The target is an HPt domain-containing protein from Bacteroidota.

Target sequence: MMTETPNLNYIKEIAGGNEEFEQKFLSIILVEFPKEKMEYANFLADKDYLEAAKVVHKIKHKLGILSLTNAYKLAVRYEEELKYGNTQLQTAFDAVLGTVEEFIKDIHQ

Starting nanobody binder, numbered sequentially along its chain: QVQLQESGGGLVQPGGSLRLSCAASGFDVDEYVIGWVRQAPGEGREWVSAIFDYDGSTYYADSVKGRFTIARDNVKNTLYLLMDSLKSDDTAVYYCARVGLVFEDSRGSPAYWGQGTQVTVSS

Structure prediction before any mutation:
């Protein structure tokens, strides 16, 4: 089911009501995710699947932190398949990246 | 299996210093957001300080800025909290805590916790 959306509920839970900690944590994700998306795309274009898998590893942790449990599970599978040169999940994973990218734009308001 | 073991607490006079240690096993301290949470009697838990895995940046609660320093030793897999200029308001149990992933079923307290170490600041 394609109804899960990125959200800050998990970040708020770990921050325990501390707004400065929450904002610091979110700020680091906002900086890192665009860099990781670019690195992933570059390694994938070069067919460097082992390096692409390492970047997918970093990205999947951010998916979990943004409360995207199903996207995290997809990323776990994709990371493993990339280690064997299998890109069958690329289109699905790229859609997840687009969803996170749109979320990041929305929270800059 | 994830384990966190705190030590270094004790009784000190106001203005004193302590160093807390947290020995970690089952994960590497530089791969997760890890830090210190304290709980005073009758109060909720408060993040005191943390180190972020993404860039190694640090967080400090306003109540401890300039007095506390967080550090990690990746070789010993150990996290430290250096506490200077201690005040009676710093009296609490201090816990080492690692942020868990959402699928690790962390509800309301999404971090792995140690047993805690008591810090008492008393004149």
């Amino acid at each position: 089911m394609m109804t899960e959306t990125p959200n800050l509920n998990y970040i708020k839970e770990i921050a325990g009501g501390n707004e400065e900690f929450e904002q610091k944590f979110l700020s680091i994700i906002l900086v890192e995710f665009p860099k990781e998306k670019m690195e992933y795309a570059n390694f994938l274009a070069d067919k460097d699947y082992l390096e692409a898998a390492k970047v997918v590893h970093k990205i999947k942790h951010k998916l979990g932190i943004l409360s995207l449990t199903n996207a995290y599970k997809l990323a776990v599978r994709y990371e493993e398949e990339l280690k064997y040169g299998n890109t069958q999940l690329q289109t699905a994973f790229d859609a997840v990246l687009g969803t996170v990218e749109e979320f990041i734009k929305d929270i800059h308001q | 299996q994830v384990q966190l073991q705190e030590s270094g607490g004790g009784l000190v006079q106001p203005g004193g210093s302590l160093r807390l240690s947290c020995a970690a096993s089952g994960f590497d301290v530089d791969e997760y957001v890890i830090g210190w949470v304290r709980q005073a009697p009758g109060e909720g838990r408060e993040w005191v300080s943390a180190i972020f895995d993404y860039d190694g940046s640090t967080y400090y609660a306003d109540s401890v800025k300039g007095r506390f320093t967080i550090a990690r030793d990746n070789v010993k897999n150990t996290l430290y909290l250096l506490m200077d200029s201690l005040k009676s308001d710093d009296t609490a149990v201090y816990y080492c805590a690692r942020v868990g992933l959402v699928f690790e079923d962390s509800r309301g307290s999404p971090a792995y916790w140690g047993q805690g170490t008591q810090v008492t600041v008393s004149s």

Every structure and outcome described here is a computed prediction, and none comes from an experiment.

## Step 1: Y59S and P110Y

Each step is compared with the baseline, the best design so far, which at first is the starting binder. Y59S shortens a CDR2 tyrosine that hydrogen bonds to target N18 and rests against target E20 and F21. P110Y replaces a CDR3 proline with no steady contact.

With both changes, binding is expected to decrease, so neither is kept. The variant cannot be placed reliably on the target. Losing the tyrosine's contacts is a plausible cause, though P110Y may contribute.

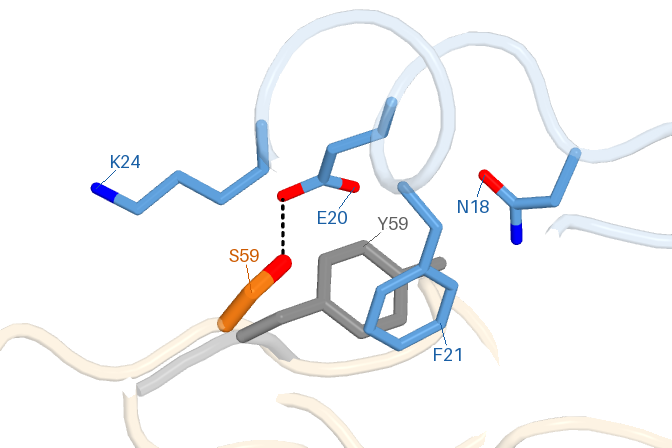
Y59S is shown with the old side chain in gray, the new one in orange, and target N18, E20, F21 and K24 in blue. Each close-up shows one of several predicted models, with close polar atoms joined by dashes; the description keeps to bonds found in a majority of the models.

## Step 2: F52D and Y59H

F52D replaces a CDR2 ring that lies against target F21, K24, F25 and I28. Y59H alters the tyrosine beside target N18, E20 and F21.

In the presence of this pair, predicted binding appears diminished, and the baseline stays. No dependable pose emerges. Aspartate probably suits this largely nonpolar patch poorly, since burying a charge is costly, but its effect cannot be separated from the histidine's.

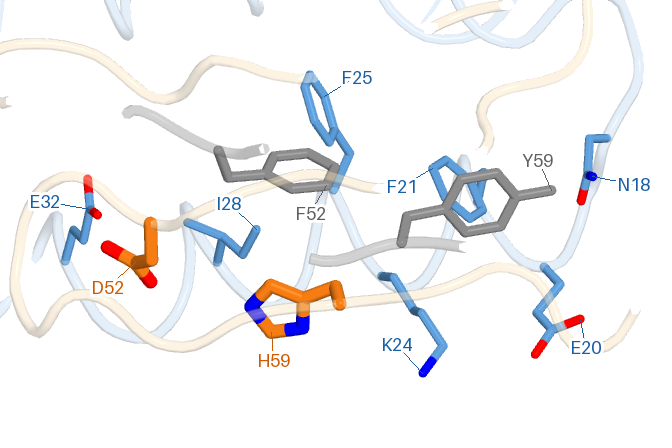
F52D and Y59H are shown with target N18, E20, F21, K24, F25 and I28.

## Step 3: A50I and S57Y

Two small CDR2 residues grow. A50I affects a contact with target F21, and S57Y replaces a serine that grazes target K24 and I28.

What the pair does, basically, is reduce predicted binding, so it is dropped. The binder's placement is uncertain. There may be too little room for a larger side chain at one or both positions.

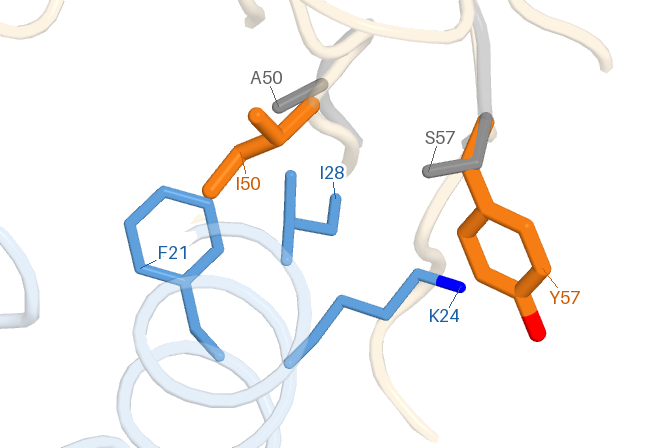
A50I and S57Y are laid onto the baseline pose beside target F21, K24 and I28.

## Step 4: V33T

V33T swaps a methyl group for a hydroxyl on a CDR1 residue that touches target F25.

Against the target, the variant is predicted to perform on par with the baseline, and valine is retained. Threonine still touches target F25, suggesting that its similar branched shape is enough here.

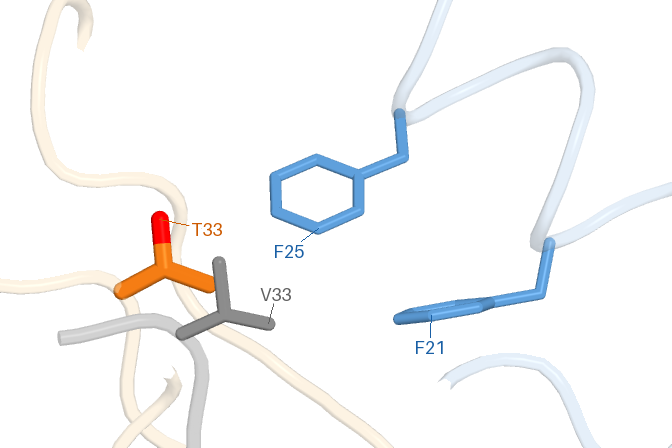
V33T is shown with target F21 and F25.

## Step 5: E31D and G100I

E31D shortens a CDR1 acid that has no steady contact. G100I adds a side chain in CDR3, where the backbone hydrogen bonds to target Y10.

Once both changes are made, binding is expected to increase, and this variant becomes the baseline. Binder D31 sits against target H57 and hydrogen bonds to it, while its backbone bonds to target H61. Binder I100 keeps the bond to target Y10. The shorter acid seems well placed for the histidines, but isoleucine could also help by stiffening the loop.

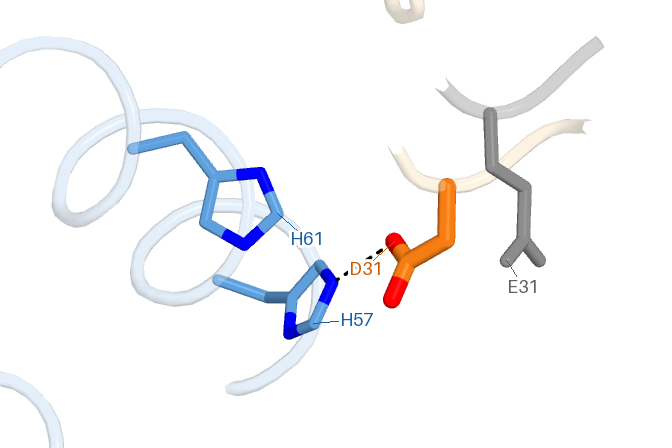
E31D is shown with target H57 and H61.

## Step 6: D31P and L101Y

D31P replaces the residue bonded to target H57 and H61. L101Y enlarges a CDR3 leucine that now touches target H61, I65 and Y72.

With these changes present, modelled binding appears weaker, and both are discarded. Binder P31 makes no steady contact, and Y101 meets target G64 and Y72. Elsewhere, contacts shift: binder Y32 gains target F25 and I65, for example, while binder A50 loses target F21. Losing the histidine contacts at both changed positions may explain the decline.

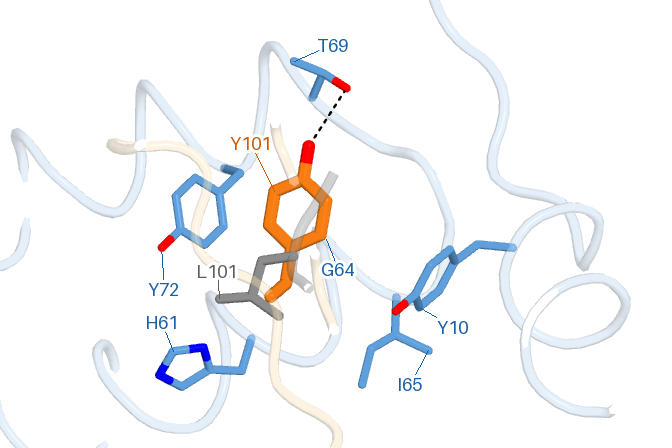
L101Y is shown with target H61, G64, I65 and Y72.

## Step 7: D31Y and Y59E

D31Y puts a large ring at the position facing target H57 and H61. Y59E replaces the tyrosine that bonds to target N18 and covers target E20, F21 and K24.

The computed effect is a large loss of binding, so the baseline stands. No reliable structure results. Glutamate would give up the ring's contacts and might be repelled by target E20, while tyrosine at binder position 31 could disrupt the bonds to the histidines.

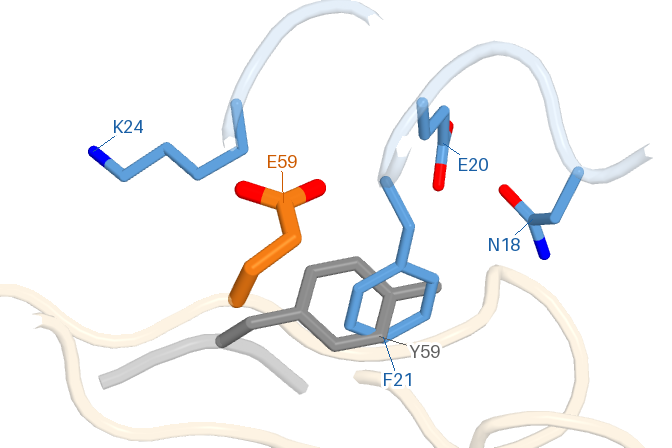
Y59E is shown with target N18, E20, F21 and K24.

## Step 8: I100P and F103P

I100P and F103P put prolines into CDR3. The isoleucine bonds through its backbone to target Y10, and the phenylalanine leans on target Y72.

This variant is predicted to perform about as well as the baseline and is not adopted. Binder P100 preserves the backbone bond, and P103 touches target Y10. Binder V99 gains target F25, while binder P110 loses the contacts it has in the baseline with target Y10 and I14. These gains and losses may roughly cancel.

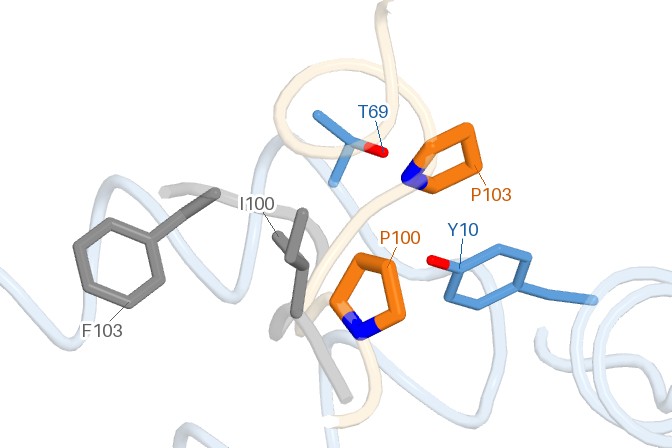
I100P and F103P are shown with target Y10 and T69, with the baseline binder laid onto the new pose.

## Step 9: F103R

F103R exchanges the CDR3 ring resting on target Y72 for a long, positively charged side chain.

With this single change, binding is expected to increase, and it is carried forward. The arginine lies against target Y10 and forms a salt bridge with target E13. Proline here also reaches target Y10, in a variant with no predicted gain, so the charge pairing is the likelier source of the benefit.

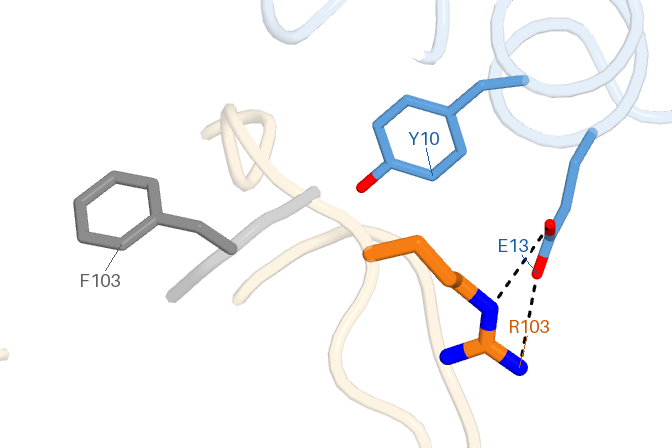
F103R is shown with target Y10 and E13, with the previous binder laid onto the new pose.

## Step 10: D53L

D53L replaces a CDR2 aspartate that hydrogen bonds to target H61.

In the presence of D53L, predicted binding appears greatly diminished, and the change is rejected. Leucine finds no steady partner. Binder D31 loses its bond to target H57, binder Y54 leaves target E32, and binder L101 leaves target Y72, although binder Y32 gains target F25 and I65. Losses across all three loops suggest that leucine unsettles the wider fit, beyond removing one bond.

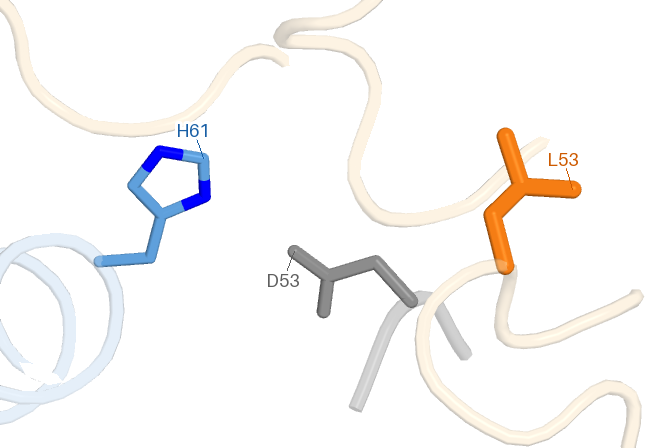
D53L is shown with target H61.

## Step 11: I100Y and V102Y

I100Y alters the CDR3 residue whose backbone bonds to target Y10. V102Y enlarges one that now touches target T69 and Y72.

What the tyrosines do is lower predicted binding, so neither is kept. Both retain their predecessors' contacts. Binder L101 gains a backbone bond to target I65 but loses target Y72, and binder D53 loses its bond to target H61 and sits near the like-charged target E32. The added bulk may be displacing other residues.

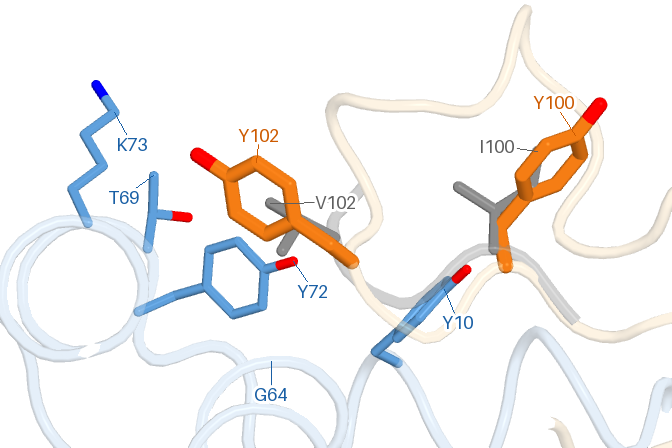
I100Y and V102Y are shown with target Y10, G64, T69, Y72 and K73.

## Step 12: F52E and Y54W

F52E puts an acid in place of the ring against target F21, K24, F25 and I28. Y54W enlarges a CDR2 residue touching target E32 and K62.

The variant is predicted to perform far worse than the baseline and is set aside. Its bound arrangement is unresolved. As with F52D, a charge facing the nonpolar patch is a likely problem, though tryptophan may add to it.

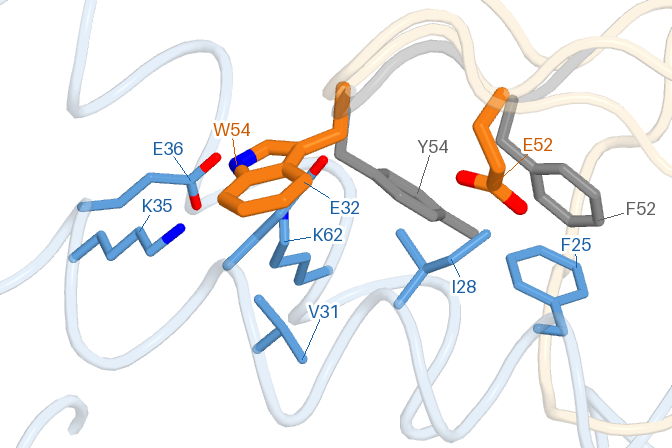
F52E and Y54W are laid onto the baseline pose near target F25, I28, E32 and K62.

## Step 13: D53P and A111L

D53P replaces the aspartate bonded to target H61. A111L enlarges a CDR3 alanine with no steady contact.

Once this pair is introduced, binding is expected to increase greatly, giving a new baseline. Binder P53 has no steady partner, and L111 only brushes target I14. Binder Y32 gains target H61, while binder Y54 loses target E32.

These contacts do not explain so large a gain. Proline might hold CDR2 in a useful shape, or leucine might support CDR3. The aspartate's hydrogen bond, at least, appears dispensable.

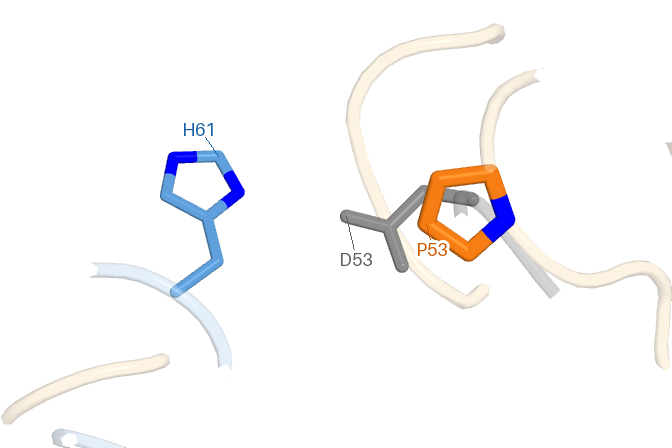
D53P is shown with target H61.

## Step 14: F52N and L111G

F52N places a neutral, polar side chain at the contact with target F21, K24, F25 and I28. L111G removes the leucine that skims target I14.

With both present, modelled binding appears sharply reduced, and the baseline is unchanged. No trustworthy pose is found. Since asparagine is uncharged, the shared problem at binder position 52 may be loss of the ring itself. Glycine could also loosen CDR3.

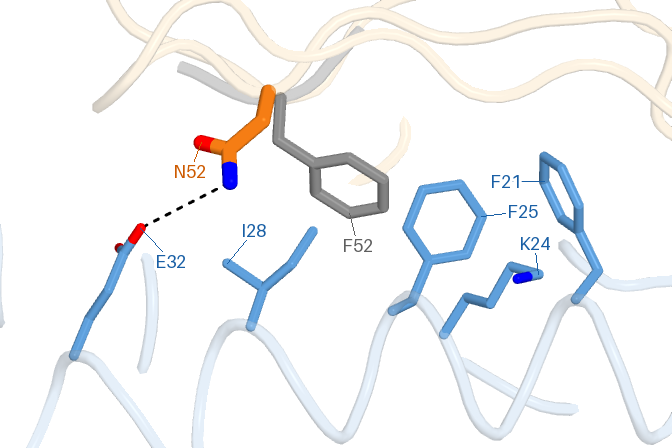
F52N is shown with target F21, K24, F25, I28 and E32.

## Step 15: D31N and P110W

D31N neutralizes the aspartate bonded to target H57 and H61. P110W replaces a proline that now nestles against target Y10, E13 and I14.

What this pair does is cut predicted binding substantially, so it is dropped. Binder N31 keeps only the backbone bond to target H61, and binder W110 touches target Y10 and E13 but not I14. Binder S57 loses target I28, while binder K65 gains a salt bridge to target E20. The lost contacts with target H57 and I14 may both matter.

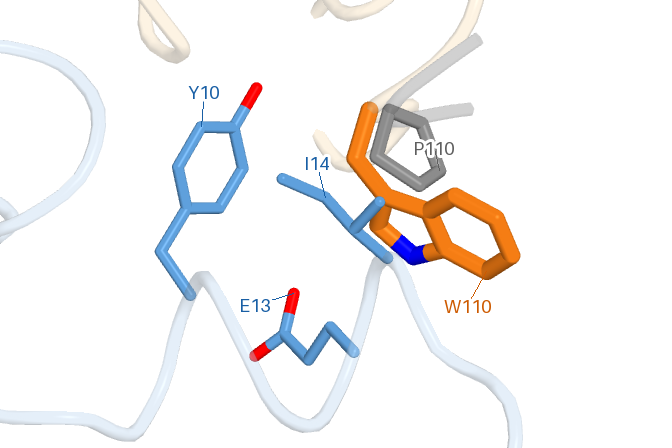
P110W is shown with target Y10, E13 and I14.

## Step 16: Y54E and T58V

In CDR2, Y54E replaces a ring now resting on target K58, and T58V alters a residue in slight contact with target K24.

The variant is predicted to perform level with the baseline, which is retained. Binder E54 forms a salt bridge with target K58, but also touches target E32 and lies near target E36, so attraction and repulsion may offset each other. Binder V58 still only grazes target K24.

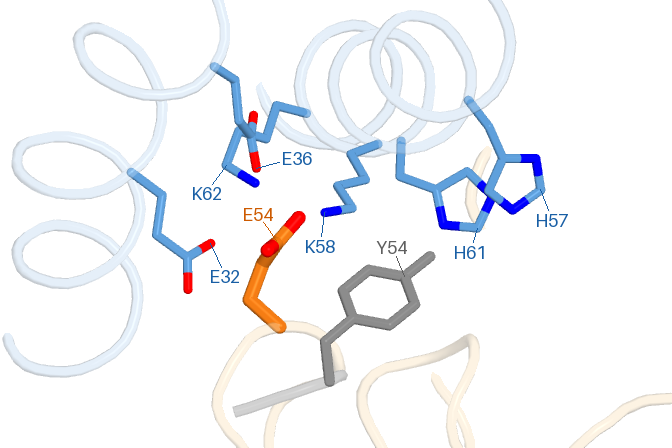
Y54E is shown with target E32, E36, K58 and K62.

## Step 17: Y32W and Y54P

Y32W enlarges the CDR1 ring against target H61, and Y54P replaces the CDR2 ring against target K58.

With these changes, binding is expected to decrease, and neither is kept. Both new residues keep the same partners. Binder Y59 gains a hydrogen bond to target E20, and binder A50 loses target F21. These small shifts do not clearly explain the decline.

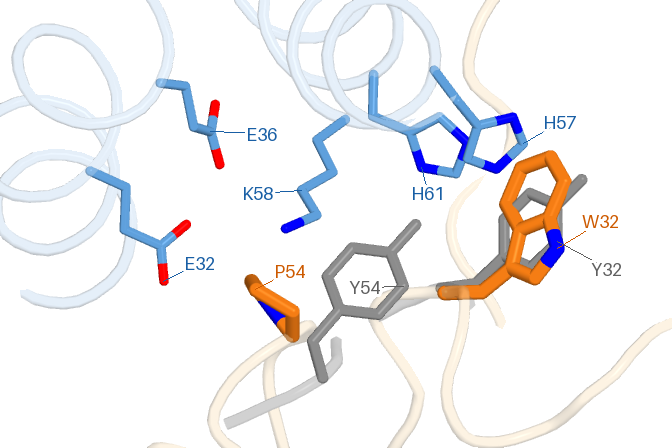
Y32W and Y54P are shown with target E32, E36, H57, K58 and H61.

## What the predictions favor

The best design comes from step 13. It carries E31D, D53P, G100I, F103R and A111L, has a confidently modelled interface, and is predicted to bind far better than the start.

Final sequence: QVQLQESGGGLVQPGGSLRLSCAASGFDVDDYVIGWVRQAPGEGREWVSAIFPYDGSTYYADSVKGRFTIARDNVKNTLYLLMDSLKSDDTAVYYCARVILVREDSRGSPLYWGQGTQVTVSS

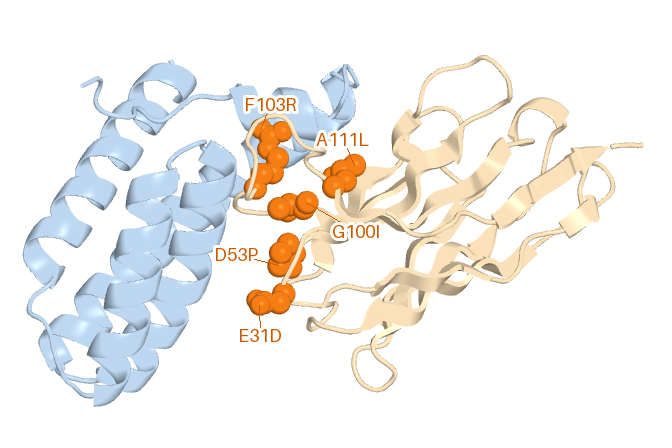
The final complex is shown with the target in pale blue, the binder in pale orange, and the side chains that differ from the start as orange spheres.

The predictions favor aromatic cover for the target's nonpolar patch around F21, F25 and I28. Binder F52 spans it, while binder W47 and Y59 flank target F21 and hydrogen bonds link them, respectively, to the target's I14 backbone and N18. Small residues at binder positions 33, 50 and 57 complete the fit.

Around this patch, the favored polar partners are aspartate at binder position 31 for target H57 and H61, and arginine at binder position 103 for target E13. In CDR3, nonpolar L101 and V102 cover target Y72, and compact P110 fits against target Y10, E13 and I14. Binder P53 and L111 are favored as a pair, as are D31 and I100; only the arginine's benefit is seen in isolation.

The predictions argue against polar replacements for binder F52, giving up Y59, leucine at position 53, and larger side chains at positions 50, 57, 101, 102 and 110. Except for D53L, these cautions come from paired changes, so they apply most firmly to the combinations tried.